Client: The target is a putative restriction endonuclease domain-containing protein from Cyanophyceae, possibly a single domain of it: MRSRTDSLSDLQEKMLEYRANGVRLGLLINPQAQQVEIYRVNQEVEILQSPTQINCDEVLSGFRLDLSKIWQ

The starting binder is a nanobody: QVQLVESGGGLVQAGGSLRLSCAASGSTSSSNPAGWYRQAPGKQRELVATISIRGTTLYADSVKGRFTISRDNAKNTVYLQMNSLKPEDTAVYYCRHDFIFDDRREAYWGQGTQVTVSS

Predicted complex (target, then binder):
Amino acid sequence: MRSRTDSLSDLQEKMLEYRANGVRLGLLINPQAQQVEIYRVNQEVEILQSPTQINCDEVLSGFRLDLSKIWQ
Amino acid sequence: QVQLVESGGGLVQAGGSLRLSCAASGSTSSSNPAGWYRQAPGKQRELVATISIRGTTLYADSVKGRFTISRDNAKNTVYLQMNSLKPEDTAVYYCRHDFIFDDRREAYWGQGTQVTVSS
Repeated sequence: MRSRTDSLSDLQEKMLEYRANGVRLGLLINPQAQQVEIYRVNQEVEILQSPTQINCDEVLSGFRLDLSKIWQ
Repeated sequence: QVQLVESGGGLVQAGGSLRLSCAASGSTSSSNPAGWYRQAPGKQRELVATISIRGTTLYADSVKGRFTISRDNAKNTVYLQMNSLKPEDTAVYYCRHDFIFDDRREAYWGQGTQVTVSS
């Protein structure tokens, strides 16, 4: 038995595995809800509503990921 | 509407134990991401322990082996068992529950509960 909620939870669990294995910055993009979940080492999961840019300093100083086109 | 009620804090001697509780009301979800964070005076809030929707746990290095996060799905409550407490564990402890409504993830924070560990 699978629903869209079950699929989201599978992805969220995978993001936690990536972080536990040393990935310093993870982005889970949810177009249906227009949300981005940001997974950073030793920090709470940050939830952004309809962001147009994401700060990626942890992996590349000064890099801003532009998300404006994914919400169209 | 979701409300979080934290309890279980207080004053304890070093080496002692406390159990924090954080009950969520107004939610029908019994399995949700939850966690505990703490903030000491003059410091940034830090992750202490988290538990995922599937029950995967993560602990800060400073508390591994001493603290245990757990969840009671029937009560929508997350717990933090804190053993072998040290003065550096002194902080305000905040719980967080995340719930998903209509495919949207929403984070809810408790008001905080003081834990003070004396030598």

Where do they meet?

Consultant: With each chain numbered sequentially, the binder's CDR2 loop faces a target helix bearing Asp10 and Glu13. CDR3 reaches the target's strands around Gln35, Glu37 and Ile47, and the framework rests against its Asn42 to Glu44 loop. All structures and binding effects here are computed, and would need experiments to confirm them.

Client: If Ile53Ser/Arg105Ser is the only difference from the start, does binding stay the same?

Consultant: No, it is predicted to fall sharply. Binder Ile53 originally touches target Ser9, while Arg105 forms a salt bridge with target Glu37, hydrogen-bonds to Tyr39 and lies against Ile47. Serine is probably too short to substitute, but the variant has no reliable placement, and neither replacement can be blamed alone.

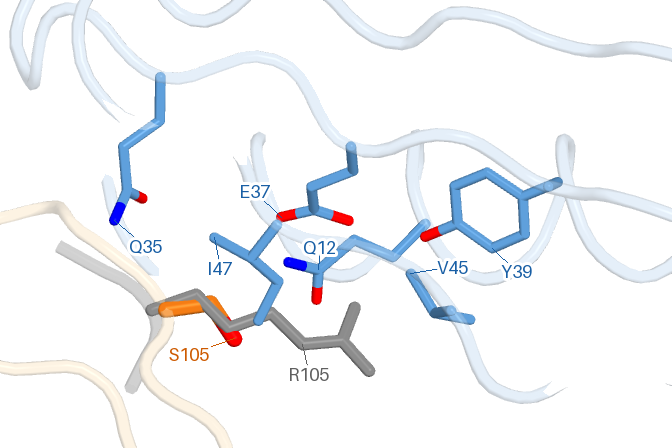
Arg105Ser is overlaid on the earlier pose near target Glu37 and Tyr39, with the old side chain gray, the new orange and the target's residues blue. Each close-up shows one of several predicted models, with close polar atoms joined by dashes; the description keeps to bonds found in a majority of the models.

Client: Is Ser52Glu/Ile100Ala bad news for binding?

Consultant: Yes, predicted binding suffers badly, and the bound arrangement becomes uncertain. Binder Ser52 hydrogen-bonds to target Glu13, so glutamate there may set two negative charges together. Ile100, in CDR3, only grazes target Leu8 and Gln12, and its share of the loss is unknown.

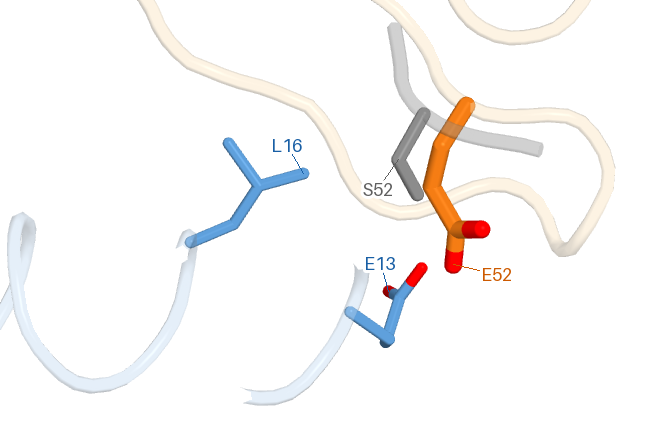
Ser52Glu is overlaid on the earlier pose beside target Glu13 and Leu16.

Client: Pick the word for Arg104Leu/Arg105Met: stronger or weaker?

Consultant: Much weaker, as modelled, with no dependable docking. Binder Arg104 rests on target Ala33 and hydrogen-bonds to Gln49. Two nonpolar side chains can supply neither that bond nor the salt bridge to target Glu37, which may explain the drop.

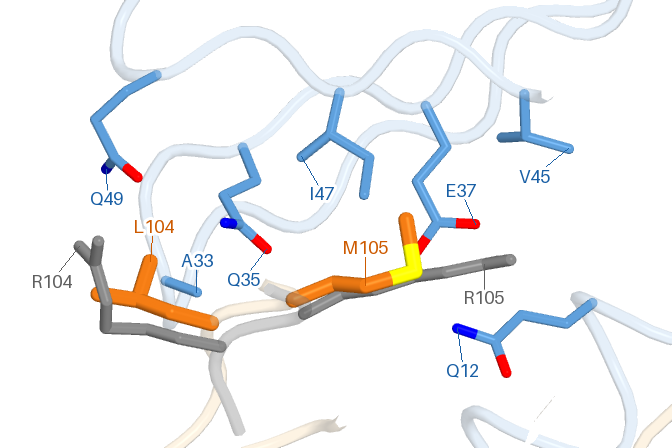
Arg104Leu/Arg105Met is overlaid on the earlier pose near target Glu37 and Gln49.

Client: Any binding penalty from Arg104Tyr/Arg105Ser?

Consultant: Yes, a large predicted penalty, and the new contacts cannot be assigned. Both side chains offer hydroxyls, but these seem a poor substitute for positive charge near target Glu37.

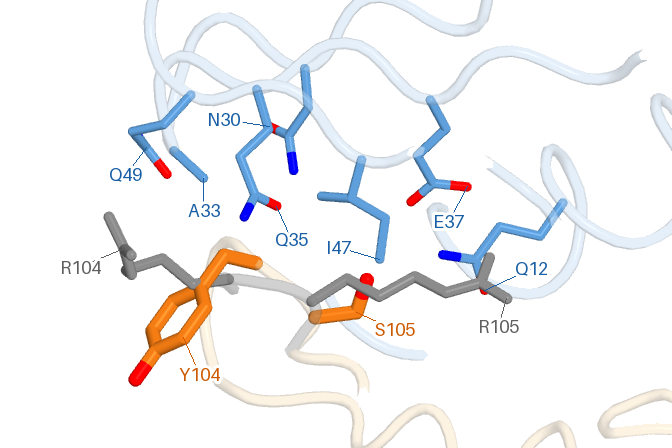
Arg104Tyr/Arg105Ser is overlaid on the earlier pose near target Ala33, Glu37 and Gln49.

Client: Does Ser52Thr make the binder less sticky?

Consultant: Yes, less sticky in the prediction. Threonine keeps the hydrogen bond to target Glu13 and adds packing against it. Binder Leu47 also gains a backbone hydrogen bond with target Asn42, and binder Arg104 meets target Gln35. These gains do not explain the decline.

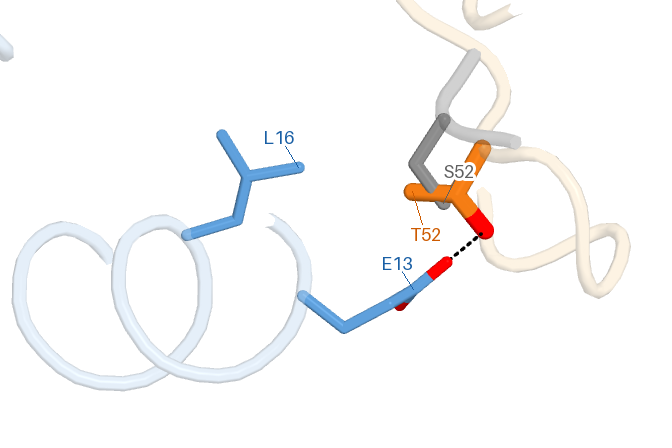
Ser52Thr appears beside target Glu13 and Leu16.

Client: Would binding remain the same with Asp103Gly/Arg105Met?

Consultant: No, a steep decrease is expected, with no settled placement. Binder Asp103 lies against target Arg4, and its backbone hydrogen-bonds to target Asn30. Glycine may loosen CDR3, while methionine removes the charge facing target Glu37; either could contribute.

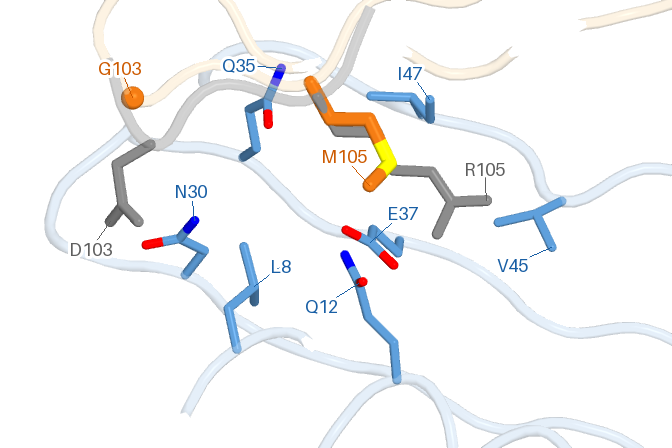
Asp103Gly/Arg105Met is overlaid on the earlier pose near target Asn30 and Glu37.

Client: Frankly, is Asp103Asn bad news?

Consultant: No, the prediction is neutral, so the starting design remains the current lead. Asparagine gives up packing on target Arg4, keeps the backbone bond to Asn30, and adds hydrogen bonds to target Asn30 and Gln32. The negative charge appears dispensable when size and polarity are preserved.

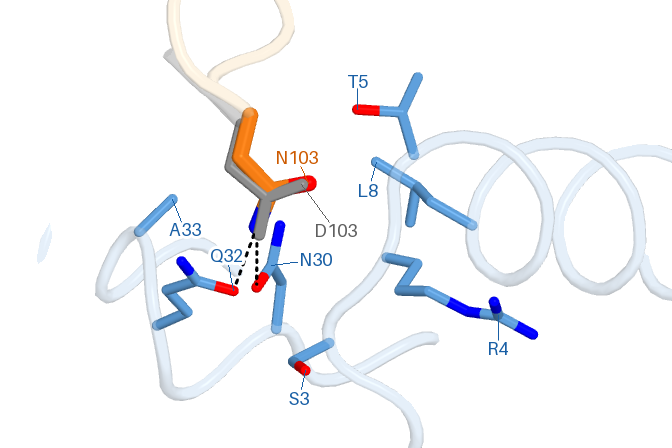
Asp103Asn appears among target Arg4, Asn30 and Gln32.

Client: Stronger or weaker with Arg96Phe/Asp103Trp?

Consultant: Far weaker, by prediction, and no trustworthy complex emerges. Binder Arg96, in CDR3, donates a hydrogen bond to the backbone of target Val45, which a phenylalanine side chain cannot do. Tryptophan may also be too bulky beside target Asn30.

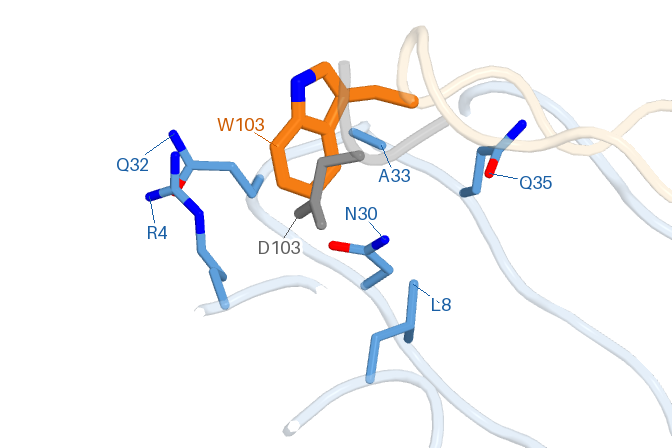
Asp103Trp is overlaid on the earlier pose near target Arg4 and Asn30.

Client: Does Asp98Glu/Arg105Lys carry a penalty?

Consultant: Yes, a heavy computed one, although both charges are conserved. Binder Asp98 only brushes target Ile47. Lysine lacks the broad guanidinium group that may let Arg105 engage target Glu37 and Tyr39 together, but the variant's geometry is unresolved, and the longer glutamate could also matter.

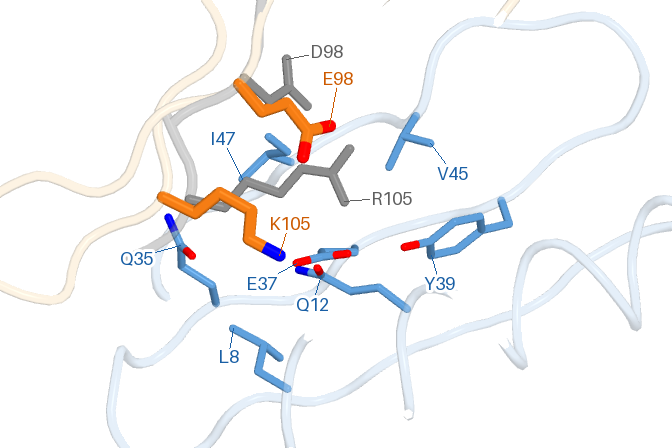
Asp98Glu/Arg105Lys is overlaid on the earlier pose near target Glu37, Tyr39 and Ile47.

Client: With Arg96Lys, does the binder become less sticky?

Consultant: Yes, it is modelled as much less sticky. The hydrogen bond to target Val45 disappears, leaving lysine scarcely in contact with Glu44 and Val45, and binder Asp103 loses its packing on target Arg4. Arginine's reach and shape seem to matter beyond its charge.

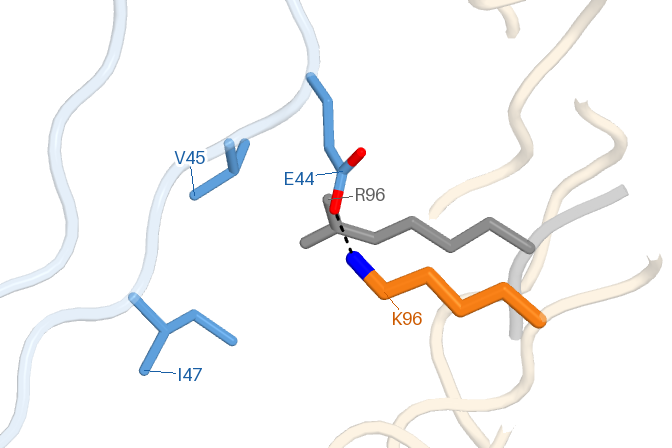
Arg96Lys appears beside target Glu44 and Val45.

Client: If Arg104Ser is the only change, does binding hold steady?

Consultant: Yes, it is expected to stay about the same, and the replacement is not kept. Serine trades the contacts with target Ala33 and Gln49 for a hydrogen bond to Gln35. This tolerance suggests that losing binder Arg105 is the greater problem when both arginines change.

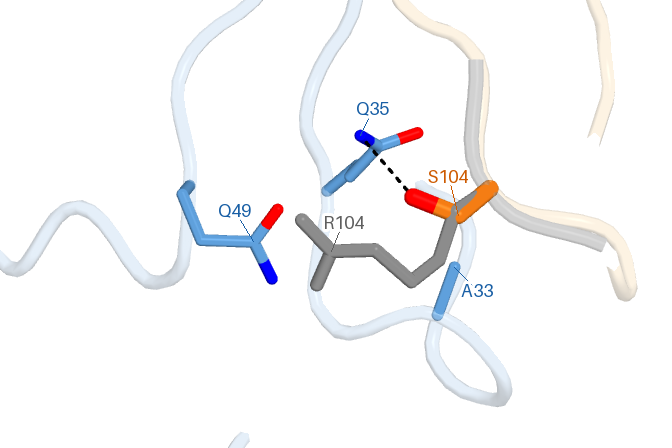
Arg104Ser appears with target Ala33, Gln35 and Gln49.

Client: Is Arg54Thr/Arg104Thr bad news?

Consultant: Yes, computed binding suffers greatly, with no credible bound position. Binder Arg54 lies against target Asp10 and Glu13 and forms a salt bridge with Asp10. Since position 104 accepts serine, losing that bridge is the likelier cause, though this pair does not isolate it.

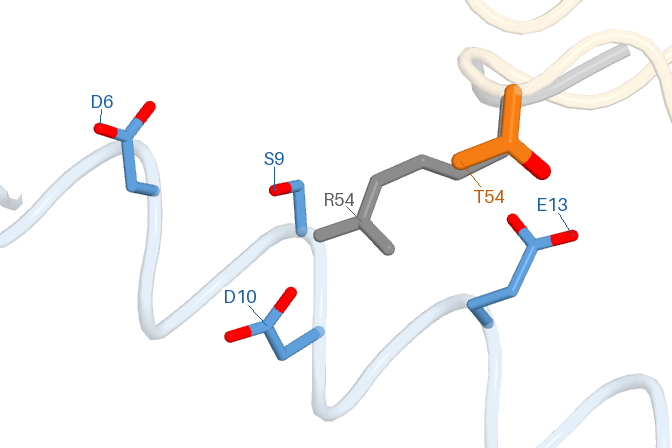
Arg54Thr is overlaid on the earlier pose near target Asp10 and Glu13.

Client: Which word fits Ala107Ile, stronger or weaker?

Consultant: Weaker, in the prediction. This CDR3 alanine hardly reaches target Ile47, whereas isoleucine packs against it, but binder Asp103 stops packing on target Arg4. The added bulk may shift the loop, so filling a gap need not help.

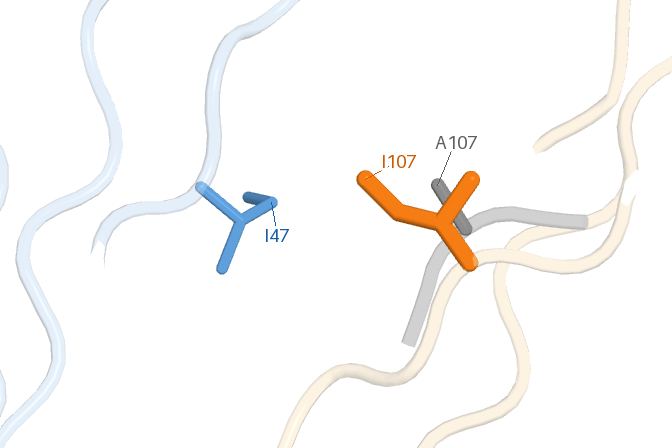
Ala107Ile appears beside target Ile47.

Client: Any penalty from Arg54Glu?

Consultant: Yes, a severe one is predicted. The salt bridge with target Asp10 gives way to two negative charges close together, and binder Asp103 again loses its packing on target Arg4. Repulsion from the acidic helix is the natural inference.

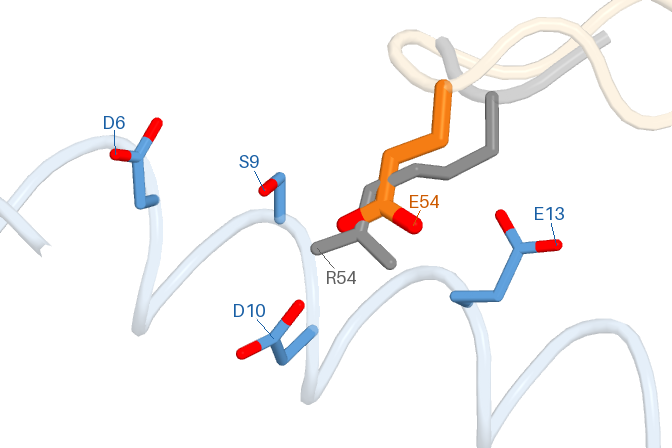
Arg54Glu appears near target Asp10 and Glu13.

Client: Can you tell me whether Arg96Tyr reduces stickiness?

Consultant: It is predicted to, by a wide margin, and the binder cannot be placed with confidence. Tyrosine can donate a hydrogen bond, but its rigid ring probably cannot reproduce arginine's approach to the backbone of target Val45.

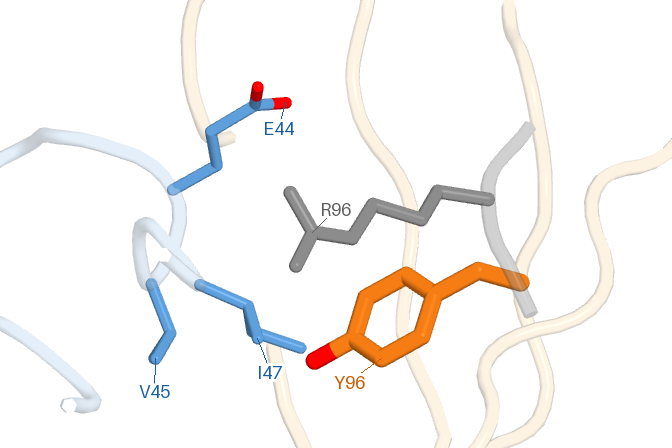
Arg96Tyr is overlaid on the earlier pose near target Glu44 and Val45.

Client: Would Leu58Asp leave binding unchanged?

Consultant: No, predicted binding increases, and this becomes the current lead. The CDR2 leucine only skims target Arg19, and aspartate makes no stable target contact. Binder Leu47 gains a backbone hydrogen bond with target Asn42, while binder Asp103 loses its packing on target Arg4 and its bond to Asn30. Longer-range attraction to Arg19 is plausible, but the contacts do not establish a cause.

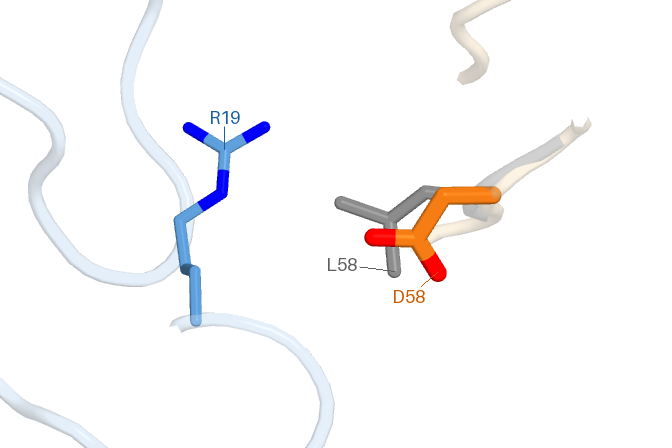
Leu58Asp appears near target Arg19.

Client: With Asp58 carried forward, is Arg105Leu bad news?

Consultant: Yes, modelled binding falls far below the current lead's. Leucine retains the backbone bond to target Gln35 and the packing on Glu37 and Ile47, but loses the Glu37 salt bridge and Tyr39 hydrogen bond. Binder Arg54 also loses a hydrogen bond to target Ser9. Packing apparently cannot replace arginine's charged tip.

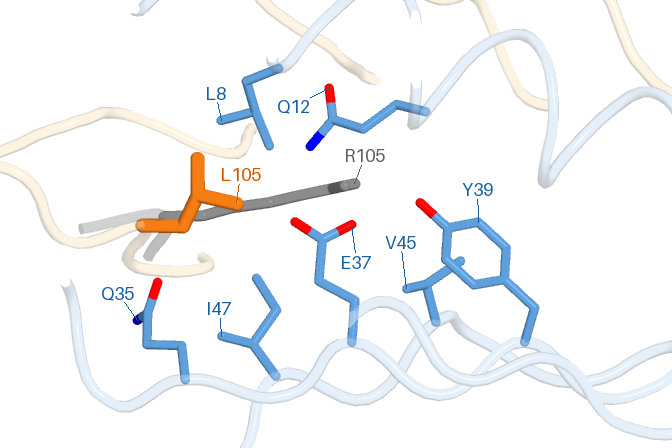
Arg105Leu appears among target Gln35, Glu37, Tyr39 and Ile47.

Client: Is the Asp103Leu variant stronger or weaker?

Consultant: Much weaker, as computed, with no convincing fit. In the current lead, Asp103 only lightly touches target residues such as Arg4 and Gln32, so direct contacts explain little. Given that asparagine is tolerated in the starting design, a small polar residue may support the loop's shape.

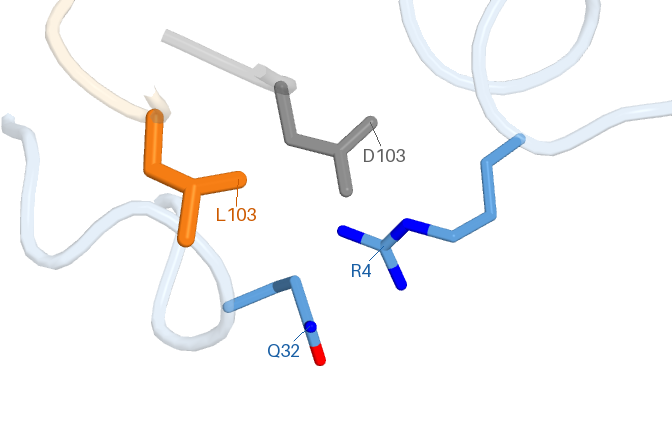
Asp103Leu is overlaid on the earlier pose near target Arg4 and Gln32.

Client: Any penalty from adding Ser52Thr/Thr56Val to the current lead?

Consultant: None; it is a predicted bonus, and both are kept. Thr52 preserves the hydrogen bond to target Glu13 and packs against Glu13 and Leu16. Position 56 exchanges its own bond to Glu13 for packing on target Glu17. Elsewhere, binder Asn32 hydrogen-bonds to target Glu13, binder Pro33 meets target Leu16, and binder Asp58 forms a salt bridge with target Arg19, although Arg54 loses its bond to target Ser9.

Because Ser52Thr alone is unfavorable in the starting design, its effect may depend on Val56 or Asp58, or valine may outweigh its cost.

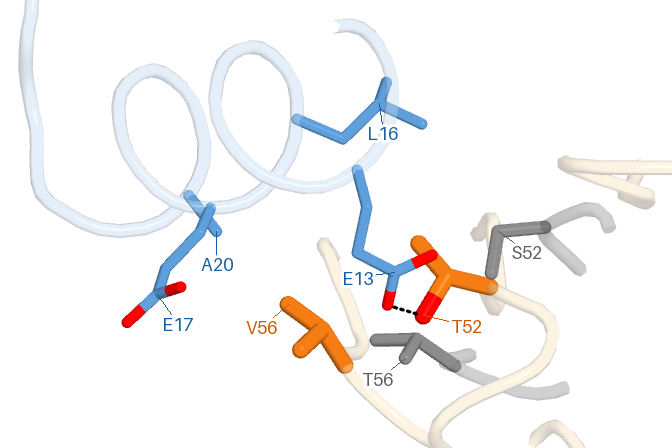
Ser52Thr/Thr56Val appears with target Glu13, Leu16 and Glu17.

Client: Which design comes out best overall?

Consultant: Ser52Thr/Thr56Val/Leu58Asp is predicted to bind far better than the start, with moderate confidence in its interface: QVQLVESGGGLVQAGGSLRLSCAASGSTSSSNPAGWYRQAPGKQRELVATITIRGVTDYADSVKGRFTISRDNAKNTVYLQMNSLKPEDTAVYYCRHDFIFDDRREAYWGQGTQVTVSS

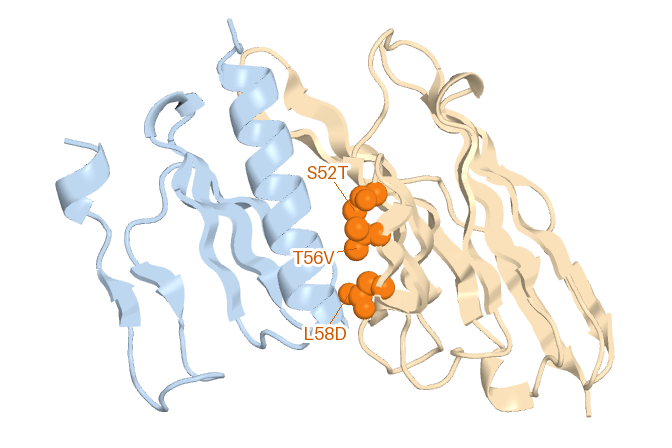
The whole final complex shows the target in pale blue, the binder in pale orange and Ser52Thr/Thr56Val/Leu58Asp as orange spheres.

Client: What does this target want from a binder?

Consultant: The predictions favor three binder arginines: Arg54 for target Asp10, Arg96 for the target's Val45 backbone, and Arg105 for target Glu37 and Tyr39. Along the helix, they favor compact, branched Thr52 and Val56 together, with acidic Asp58 facing target Arg19. Binder position 103 suits aspartate or asparagine; in the final design Asp103 pairs with target Arg4 and hydrogen-bonds to Thr5 and Asn30. Position 104 accepts arginine or serine.

Binder Ile100 packs around target Leu8 and Gln12, and framework Tyr37, Arg45, Leu47 and Trp109 hold the target's Asn42 to Glu44 loop, though no variant isolates their contributions.

The predictions argue against replacing the three arginines, even with lysine at 96, placing negative charge beside target Asp10 or probably Glu13, and adding hydrophobic bulk at binder positions 103 or 107.